Swapping residues in a nanobody against a putative pterin-4-alpha-carbinolamine dehydratase

Our target is a putative pterin-4-alpha-carbinolamine dehydratase: MSELAQERCVACRKSAPRVTSGDVAELKPQIPDWMLYEVGGIPRLERIFRFPDFKTALAFTVRVGDLAEAEEHHPMLVTEWGRVTVMWWTHAINGLHRNDFVMAAKTDQLAAEFAERSHDQMR

Our binder is a nanobody, numbered straight along its chain, and it starts as: EVQLVESGGGQVETGGSLRLSCQASGSVSSIIAMAWFRQRPGKEREFVATITSEKGRTTYGSSVKGRFTISRDNAKSTVYLQMNSLKPEDTAVYYCYALTWVEESWGQGTQVTVSS

Modelled complex:
């Protein structure tokens, strides 16, 4: 978890191979709270994060956006009252790349840090 | 469906060793990876180690690398966590985890306590 979250994303070209079943077996246990599923044959990683209100959910969404810009790898984000759904996949290859698992791990780390800071500010 | 049962937890002094076991049953041929997680008091669950079914590749969390070793016995459908050079910070409930293509399974956890 911490080691995967410390990796940096690499450039992923259209010809880059998708993760293999062996790659998934190695990587997925490091991000156990993320759901792996397909929509229209395109696999993605998804996790739902919950918050007390819309304002807090939106603040988290912005923090994930900042992370995506820093790594030049971008998610689908759906922000609703009290929740943010984060989905990672690599559009250039219509599937999963190691980058997606790296970003999922970084998102988990960010969420833990975000919850800690929000708790402290409520003091 | 896969069921997991952990064993081997207990109390040990700082610097000591323990070996955890996790036996899988049910649809064991569908397992693609097994792993250990732990939850320290007041902390979120953290990744400890994983081993893949196909090639036996292992990956470790940074806090345990060099001290803990994950291994498996395919004939017994069992994975082990050998924990050496234990520290008080290793005190936690340790959970076994199994991944298949369709679902994830968790054990009930086994307590490890490392005393000064």
């Amino acid at each position: 978890m911490s080691e995967l979250a410390q990796e940096r994303c690499v450039a992923c070209r259209k010809s880059a191979p998708r993760v293999t079943s062996g790659d998934v077996a190695e990587l997925k246990p490091q991000i156990p709270d993320w759901m792996l599923y397909e929509v229209g044959g395109i696999p993605r990683l998804e996790r739902i994060f919950r918050f007390p209100d819309f304002k807090t959910a939106l603040a988290f969404t912005v923090r994930v956006g900042d992370l995506a810009e820093a790594e030049e790898h971008h998610p689908m984000l759906v922000t609703e009252w009290g929740r943010v759904t984060v989905m990672w996949w690599t559009h250039a290859i219509n599937g999963l790349h190691r980058n997606d698992f790296v970003m999922a791990a970084k998102t988990d780390q960010l969420a833990a840090e975000f919850a800690e800071r929000s708790h402290d500010q409520m003091r | 469906e896969v069921q997991l049962v952990e064993s081997g937890g207990g109390q040990v002094e700082t610097g000591g060793s323990l070996r955890l076991s996790c036996q899988a049953s049910g649809s064991v041929s569908s397992i693609i990876a097994m792993a250990w997680f732990r939850q320290r008091p007041g902390k979120e669950r953290e990744f400890v180690a994983t081993i893949t079914s196909e090639k036996g590749r292992t990956t470790y969390g940074s806090s345990v690398k060099g001290r803990f070793t994950i291994s498996r016995d395919n004939a017994k459908s069992t994975v082990y966590l050998q924990m050496n050079s234990l520290k008080p910070e290793d005190t936690a409930v340790y959970y076994c985890y199994a991944l298949t293509w369709v679902e994830e399974s968790w054990g009930q956890g086994t307590q490890v306590t490392v005393s000064s």

Every structure and every change in binding you will meet here is a computer prediction, with nothing measured in the lab.

Mutant 1. We begin with W101Q in the binder's CDR3, where the tryptophan rests against the target's Ser21 and Val24. The predicted outcome for engagement of the target is an improvement, so this becomes our baseline, the design we build on and compare against. Gln101 holds no lasting contact with the target, so the contacts don't explain the gain. Perhaps a smaller, polar side chain is simply easier to accommodate here.

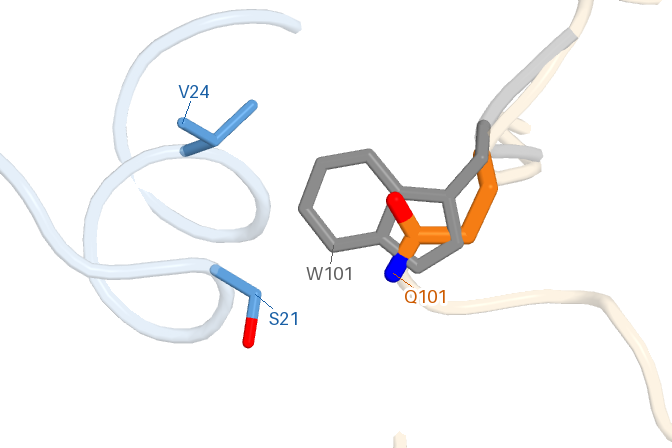
W101Q beside the target's Ser21 and Val24, with the old side chain in gray, the new one in orange and target residues in blue. Throughout, dashed lines are the polar contacts of just the one model drawn; the description keeps to bonds found in a majority of the models.

Mutant 2. Next is L99I, also in CDR3, where the leucine lies against the target's Lys28 and Pro29. This swap should make binding much weaker, and we keep the baseline. The model can no longer place the binder with confidence. Isoleucine is just as large and greasy as leucine but branches closer to the backbone, so shape probably matters at this spot.

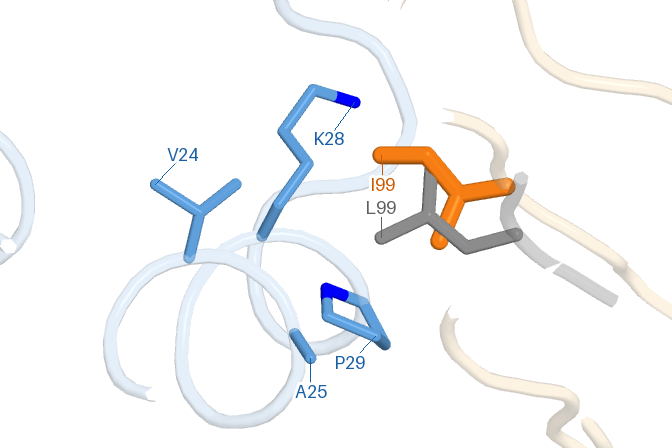
L99I with the target's Val24, Ala25, Lys28 and Pro29.

Mutant 3. Now we pair I32L with L99Q. The binder's Ile32, in CDR1, touches the target's Ala25, while Leu99 covers Lys28 and Pro29. Predicted engagement falls far below the baseline, and both swaps are dropped. No reliable arrangement of the two proteins emerges. A polar amide may be a poor partner for the proline ring, but we can't separate that from the change in CDR1.

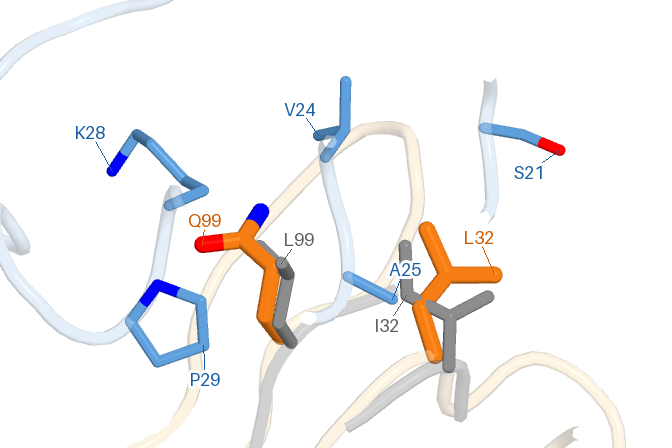
L99Q and I32L, laid onto the earlier design's pose, near the target's Ala25, Lys28 and Pro29.

Mutant 4. Take Y97T, at the base of CDR3, where the tyrosine leans on the target's Pro29 and Pro32. The computed verdict is a large loss, and the tyrosine stays. With threonine there, the binder's position becomes uncertain. Aromatic rings sit well against prolines, and threonine likely has neither the reach nor the flat face to stand in.

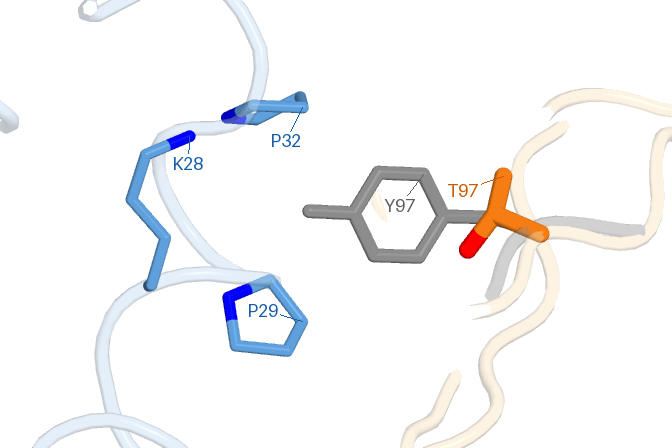
Y97T, laid onto the earlier design's pose, with the target's Lys28, Pro29 and Pro32.

Mutant 5. Here Y97E comes with L99I, changing both the tyrosine that meets the target's two prolines and the leucine on Lys28 and Pro29. In the prediction, the pair seems to hurt badly, so we take neither. Again there is no trustworthy complex to inspect. A charge beside the prolines is plausibly unwelcome, but L99I does severe damage alone, so we learn little about the glutamate.

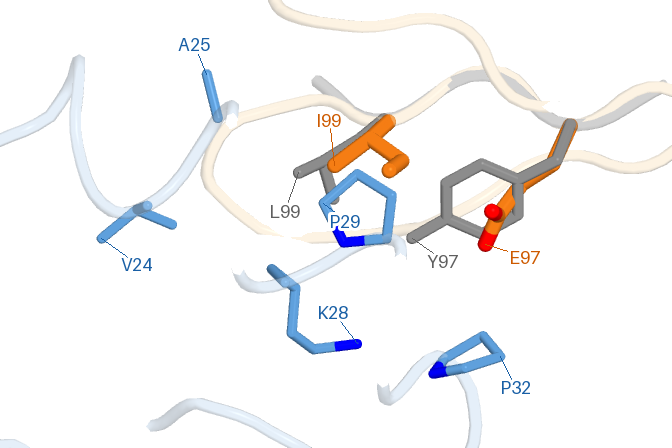
L99I and Y97E, laid onto the earlier design's pose, near the target's Lys28, Pro29 and Pro32.

Mutant 6. A33G and L99A trim two binder side chains: the CDR1 alanine that touches the target's Ala25, and the leucine on Lys28 and Pro29. Versus the baseline, this mutant is expected to bind far worse, and we set it aside. The model finds no convincing way to dock it. Both swaps remove nonpolar surface, and glycine may also loosen the loop, so either could be responsible.

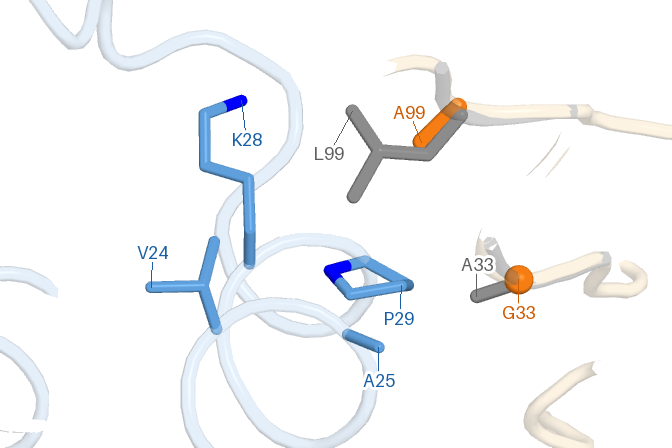
L99A and A33G, laid onto the earlier design's pose, near the target's Ala25, Lys28 and Pro29.

Mutant 7. We turn to L99Y with E104V, both in CDR3. Leu99 contacts the target's Lys28 and Pro29, and Glu104 forms a salt bridge with that same lysine. The modelled outcome is a large loss, so the baseline stands. Tyr99 lies on Val24 and Lys28 but misses Pro29, while Val104 only grazes Lys28 and Pro32. The binder's Tyr97 gains a hydrogen bond to Lys28, and its Ala33 loses touch with Ala25. The bulky ring may shift the binder, and valine offers the lysine no polar partner; we can't divide the blame.

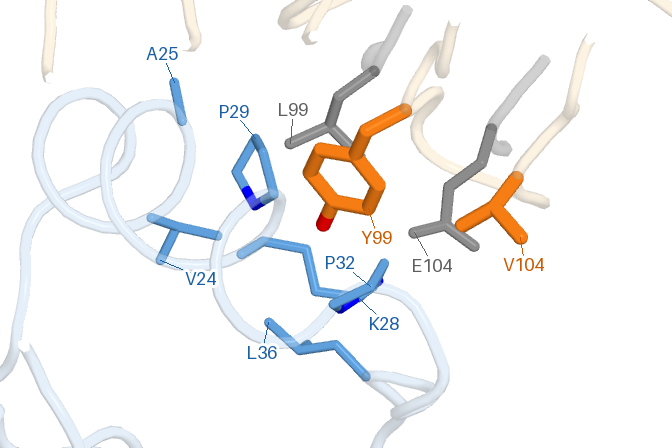
L99Y and E104V among the target's Val24, Ala25, Lys28, Pro29 and Pro32.

Mutant 8. E104Q takes the charge off the binder's glutamate, the one paired with the target's Lys28. This swap should make binding tighter, and we carry it forward. Gln104 hydrogen bonds to Lys28, adds a hydrogen bond to the backbone of Pro32, and also nestles against that proline. An amide can both donate and accept hydrogen bonds, which probably lets it serve two partners. Notice that a salt bridge isn't automatically the best way to meet a lysine.

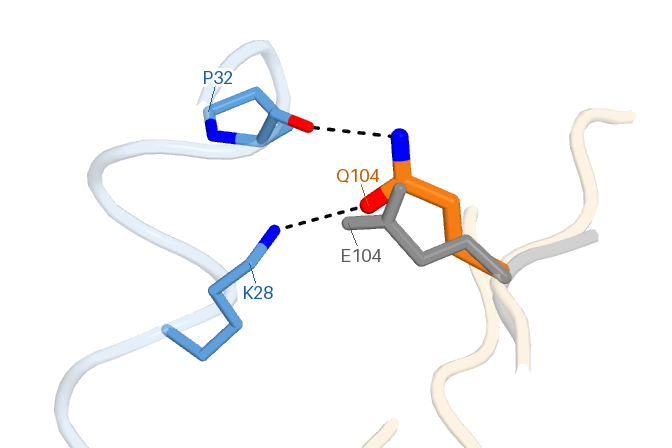
E104Q with the target's Lys28 and Pro32.

Mutant 9. Consider S30R in the binder's CDR1, where the serine has no persistent contact with the target. Predicted engagement is comparable to the baseline, and we keep the serine. The arginine finds no regular partner either. It is presumably too far from the target for its length or charge to count.

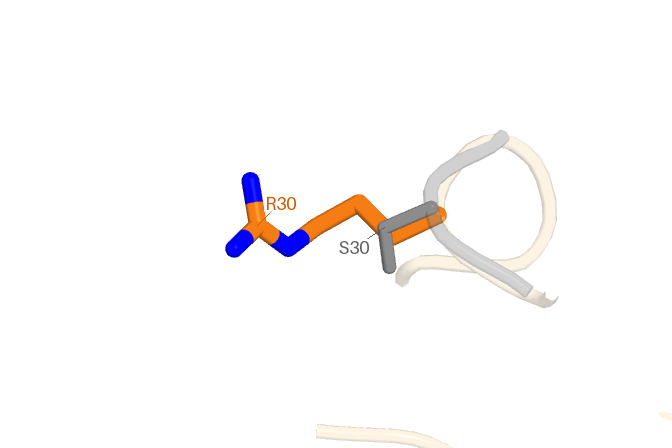
S30R, with no target residue close enough to be drawn.

Mutant 10. Now A33S comes with T50V. The binder's Ala33 sits against the target's Ala25, and Thr50, in CDR2, just brushes Glu26 and Pro29. The computed verdict is a gain, and both swaps join the baseline. Ser33 keeps the contact with Ala25 and adds a hydrogen bond to its backbone, while Val50 settles against Glu26 and Pro29. Elsewhere, the binder's Arg57 gains a salt bridge to Asp23 and its Thr59 a hydrogen bond to Glu26, though Tyr97 comes off Pro32. A small hydroxyl near the backbone and a methyl near the proline both make chemical sense, but the credit goes to the pair.

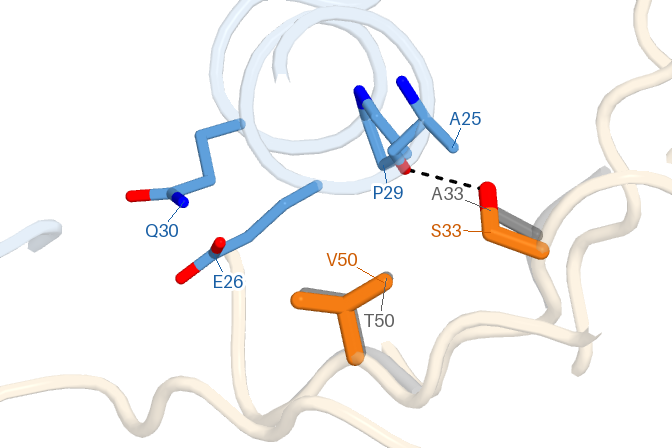
T50V and A33S with the target's Ala25, Glu26, Pro29 and Gln30.

Mutant 11. K55E and T59V both fall in CDR2. Lys55 makes no sustained contact, while Thr59 hydrogen bonds to the target's Glu26. In the model, the change seems to help, so we adopt both swaps. Glu55 also stays clear of the target. Val59 trades the hydrogen bond for close packing on Glu26, and the binder's Arg57 now rests on Gly22 as well. Valine may suit the carbon stretch of the glutamate side chain, though we can't rule out a contribution from the charge reversal at position 55.

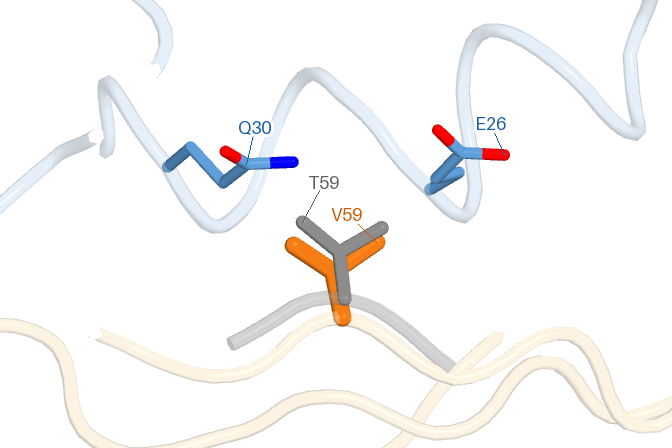
T59V with the target's Glu26 and Gln30.

Mutant 12. Next we combine R57G and Y97D. The CDR2 arginine touches the target's Gly22 and forms salt bridges with Asp23 and Glu26, while Tyr97 sits on Pro29. Versus the baseline, this mutant is predicted to bind far worse, and we discard it. The model settles on no dependable placement. We have removed a positive charge from an acidic patch and replaced the ring beside a proline with an acid, and either might be enough.

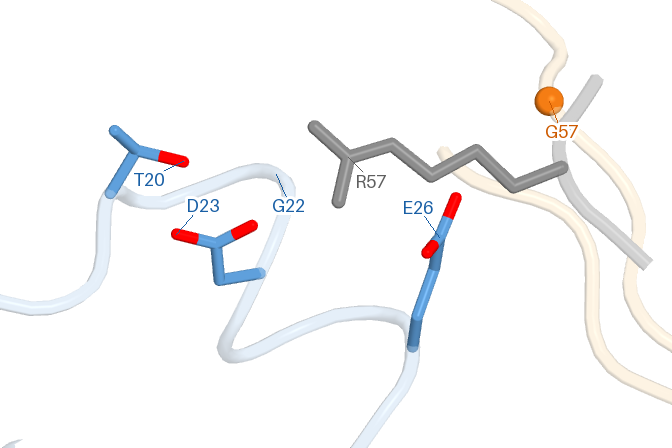
R57G with the target's Thr20, Gly22, Asp23 and Glu26.

Mutant 13. R57Y and Y97H put rings at those same binder positions, replacing the arginine on the target's Gly22, Asp23 and Glu26 and the tyrosine on Pro29. The predicted outcome is a large loss, so neither is kept. How the proteins would meet is again unclear. Tyrosine cannot form salt bridges, and histidine is smaller and more polar than the ring it replaces, so both are suspects.

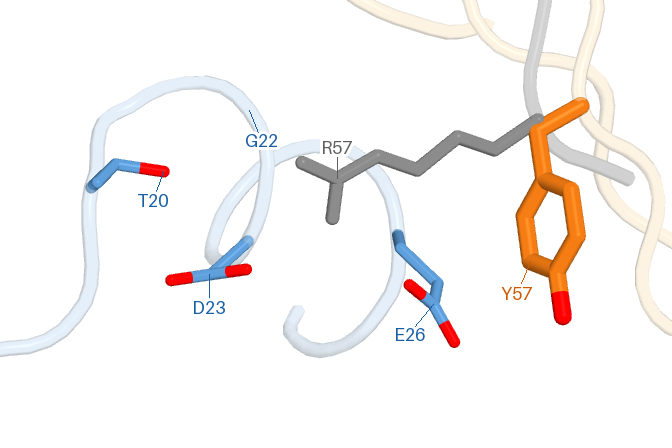
R57Y with the target's Thr20, Gly22, Asp23 and Glu26.

Mutant 14. R57K changes only the arginine that reaches the target's Gly22, Asp23 and Glu26. This swap should leave binding about the same, and the baseline keeps its arginine. Lys57 lies along Glu26 and forms a salt bridge with it, but gives up Gly22 and Asp23. Meanwhile the binder's Ser62 gains a hydrogen bond to the backbone of Met1. A positive charge that reaches Glu26 may be most of what this position needs.

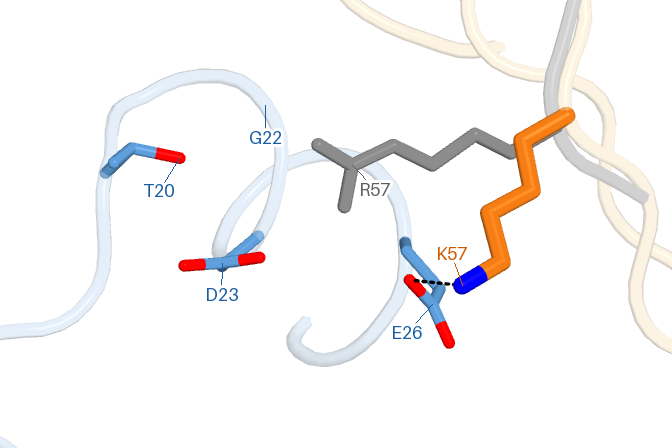
R57K with the target's Thr20, Gly22, Asp23 and Glu26.

Mutant 15. Here V59Q accompanies Y97V. The binder's Val59 presses on the target's Glu26, and Tyr97 on Pro29. Modelled engagement is greatly reduced relative to the baseline, and both swaps are dropped. Gln59 still lies against Glu26 and even hydrogen bonds to it. Val97, however, loses hold of the target, while the binder's Phe37 picks up a contact with Pro29. The missing tyrosine is the likelier cause, given what Y97T does alone, although V59Q isn't tested separately.

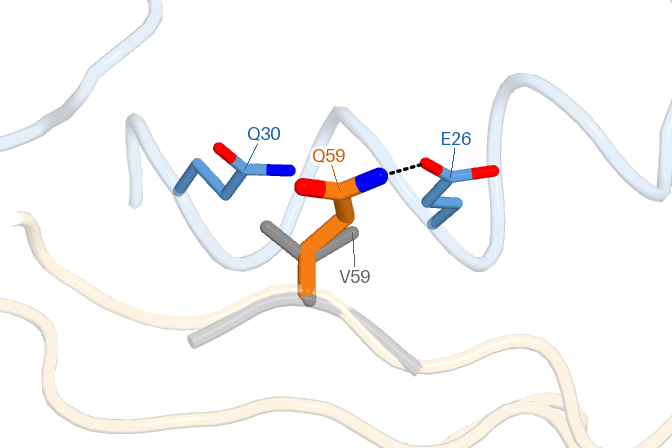
V59Q with the target's Glu26 and Gln30.

Mutant 16. S33W replaces the CDR1 serine that touches the target's Ala25 and hydrogen bonds to its backbone. The computed verdict is a large loss, and the serine stays. The model cannot seat this binder with any assurance. Position 33 lies right against a target helix, where there is probably no room for tryptophan's double ring.

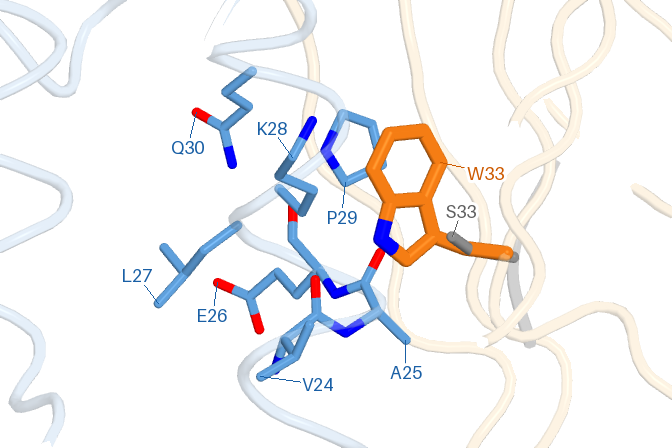
S33W, laid onto the earlier design's pose, beside the target's stretch from Val24 to Gln30.

Mutant 17. S33V changes that same serine, with its contact and backbone hydrogen bond to the target's Ala25. In the prediction, this swap seems to hurt badly, so we keep the baseline. Once more, no credible complex appears. Valine lacks the hydroxyl, but so does the alanine we start with, which is accommodated. The likelier trouble is that even a small branched side chain crowds this spot.

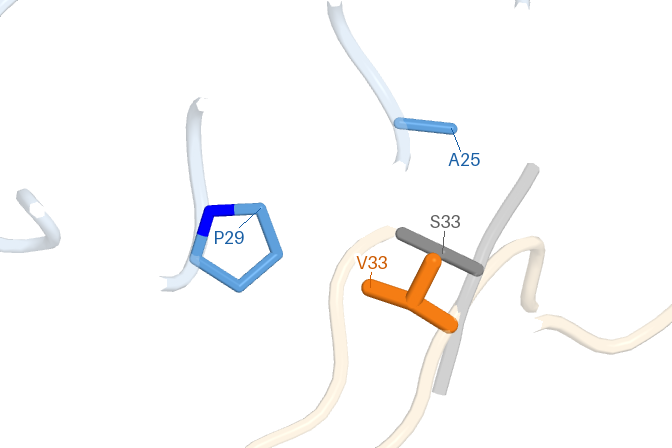
S33V with the target's Ala25 and Pro29.

Our best design overall is therefore mutant 11, carrying A33S, T50V, K55E, T59V, W101Q and E104Q. It is predicted to bind far better than the starting nanobody, and its interface is modelled with confidence.

Here is its sequence: EVQLVESGGGQVETGGSLRLSCQASGSVSSIISMAWFRQRPGKEREFVAVITSEEGRTVYGSSVKGRFTISRDNAKSTVYLQMNSLKPEDTAVYYCYALTQVEQSWGQGTQVTVSS

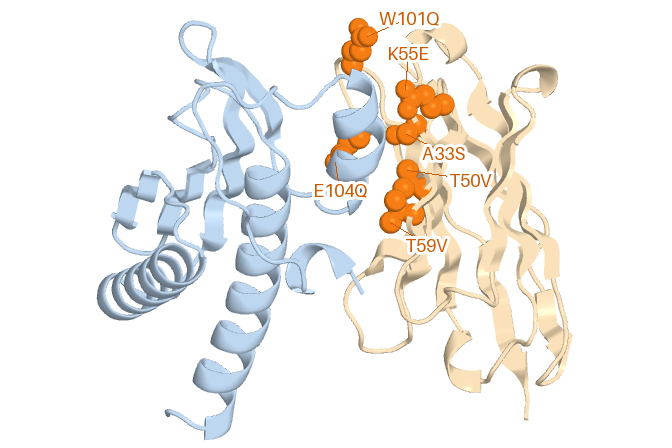
The whole final complex, with the target in pale blue, the binder in pale orange and the side chains that differ from the start as orange spheres.

So what does this target want? The predictions favor a binder that fits closely along the target's helical stretch from Ser21 to Gln30 and reaches the loop residues Pro32 and Asp33. At the center, they favor the binder's Tyr97 on Pro29 and Leu99 on Lys28 and Pro29. Opposite Ala25, position 33 should be very small, with serine able to bond to the backbone. Position 104 does best with a glutamine that links Lys28 and Pro32.

Around the target's Glu26, the predictions favor a positive residue at binder position 57, arginine or lysine, and valines at 50 and 59, though each valine arrives with a second swap. The binder's Ile32 and Thr52 add packing at Ala25. Its framework contributes too, with Phe37 and Trp106 on Pro32, Phe47 on Gln30, and salt bridges from Arg45 to Asp33 and Lys65 to Glu3, but none of these framework positions is tested.

What the predictions argue against is bulk or branching at binder position 33 and replacing Tyr97 or Leu99, since every mutant that does so fares far worse, even with leucine merely turned into isoleucine. They prefer glutamine to tryptophan at 101, despite the contacts it gives up, and see nothing to gain from an arginine at 30, out of the target's reach.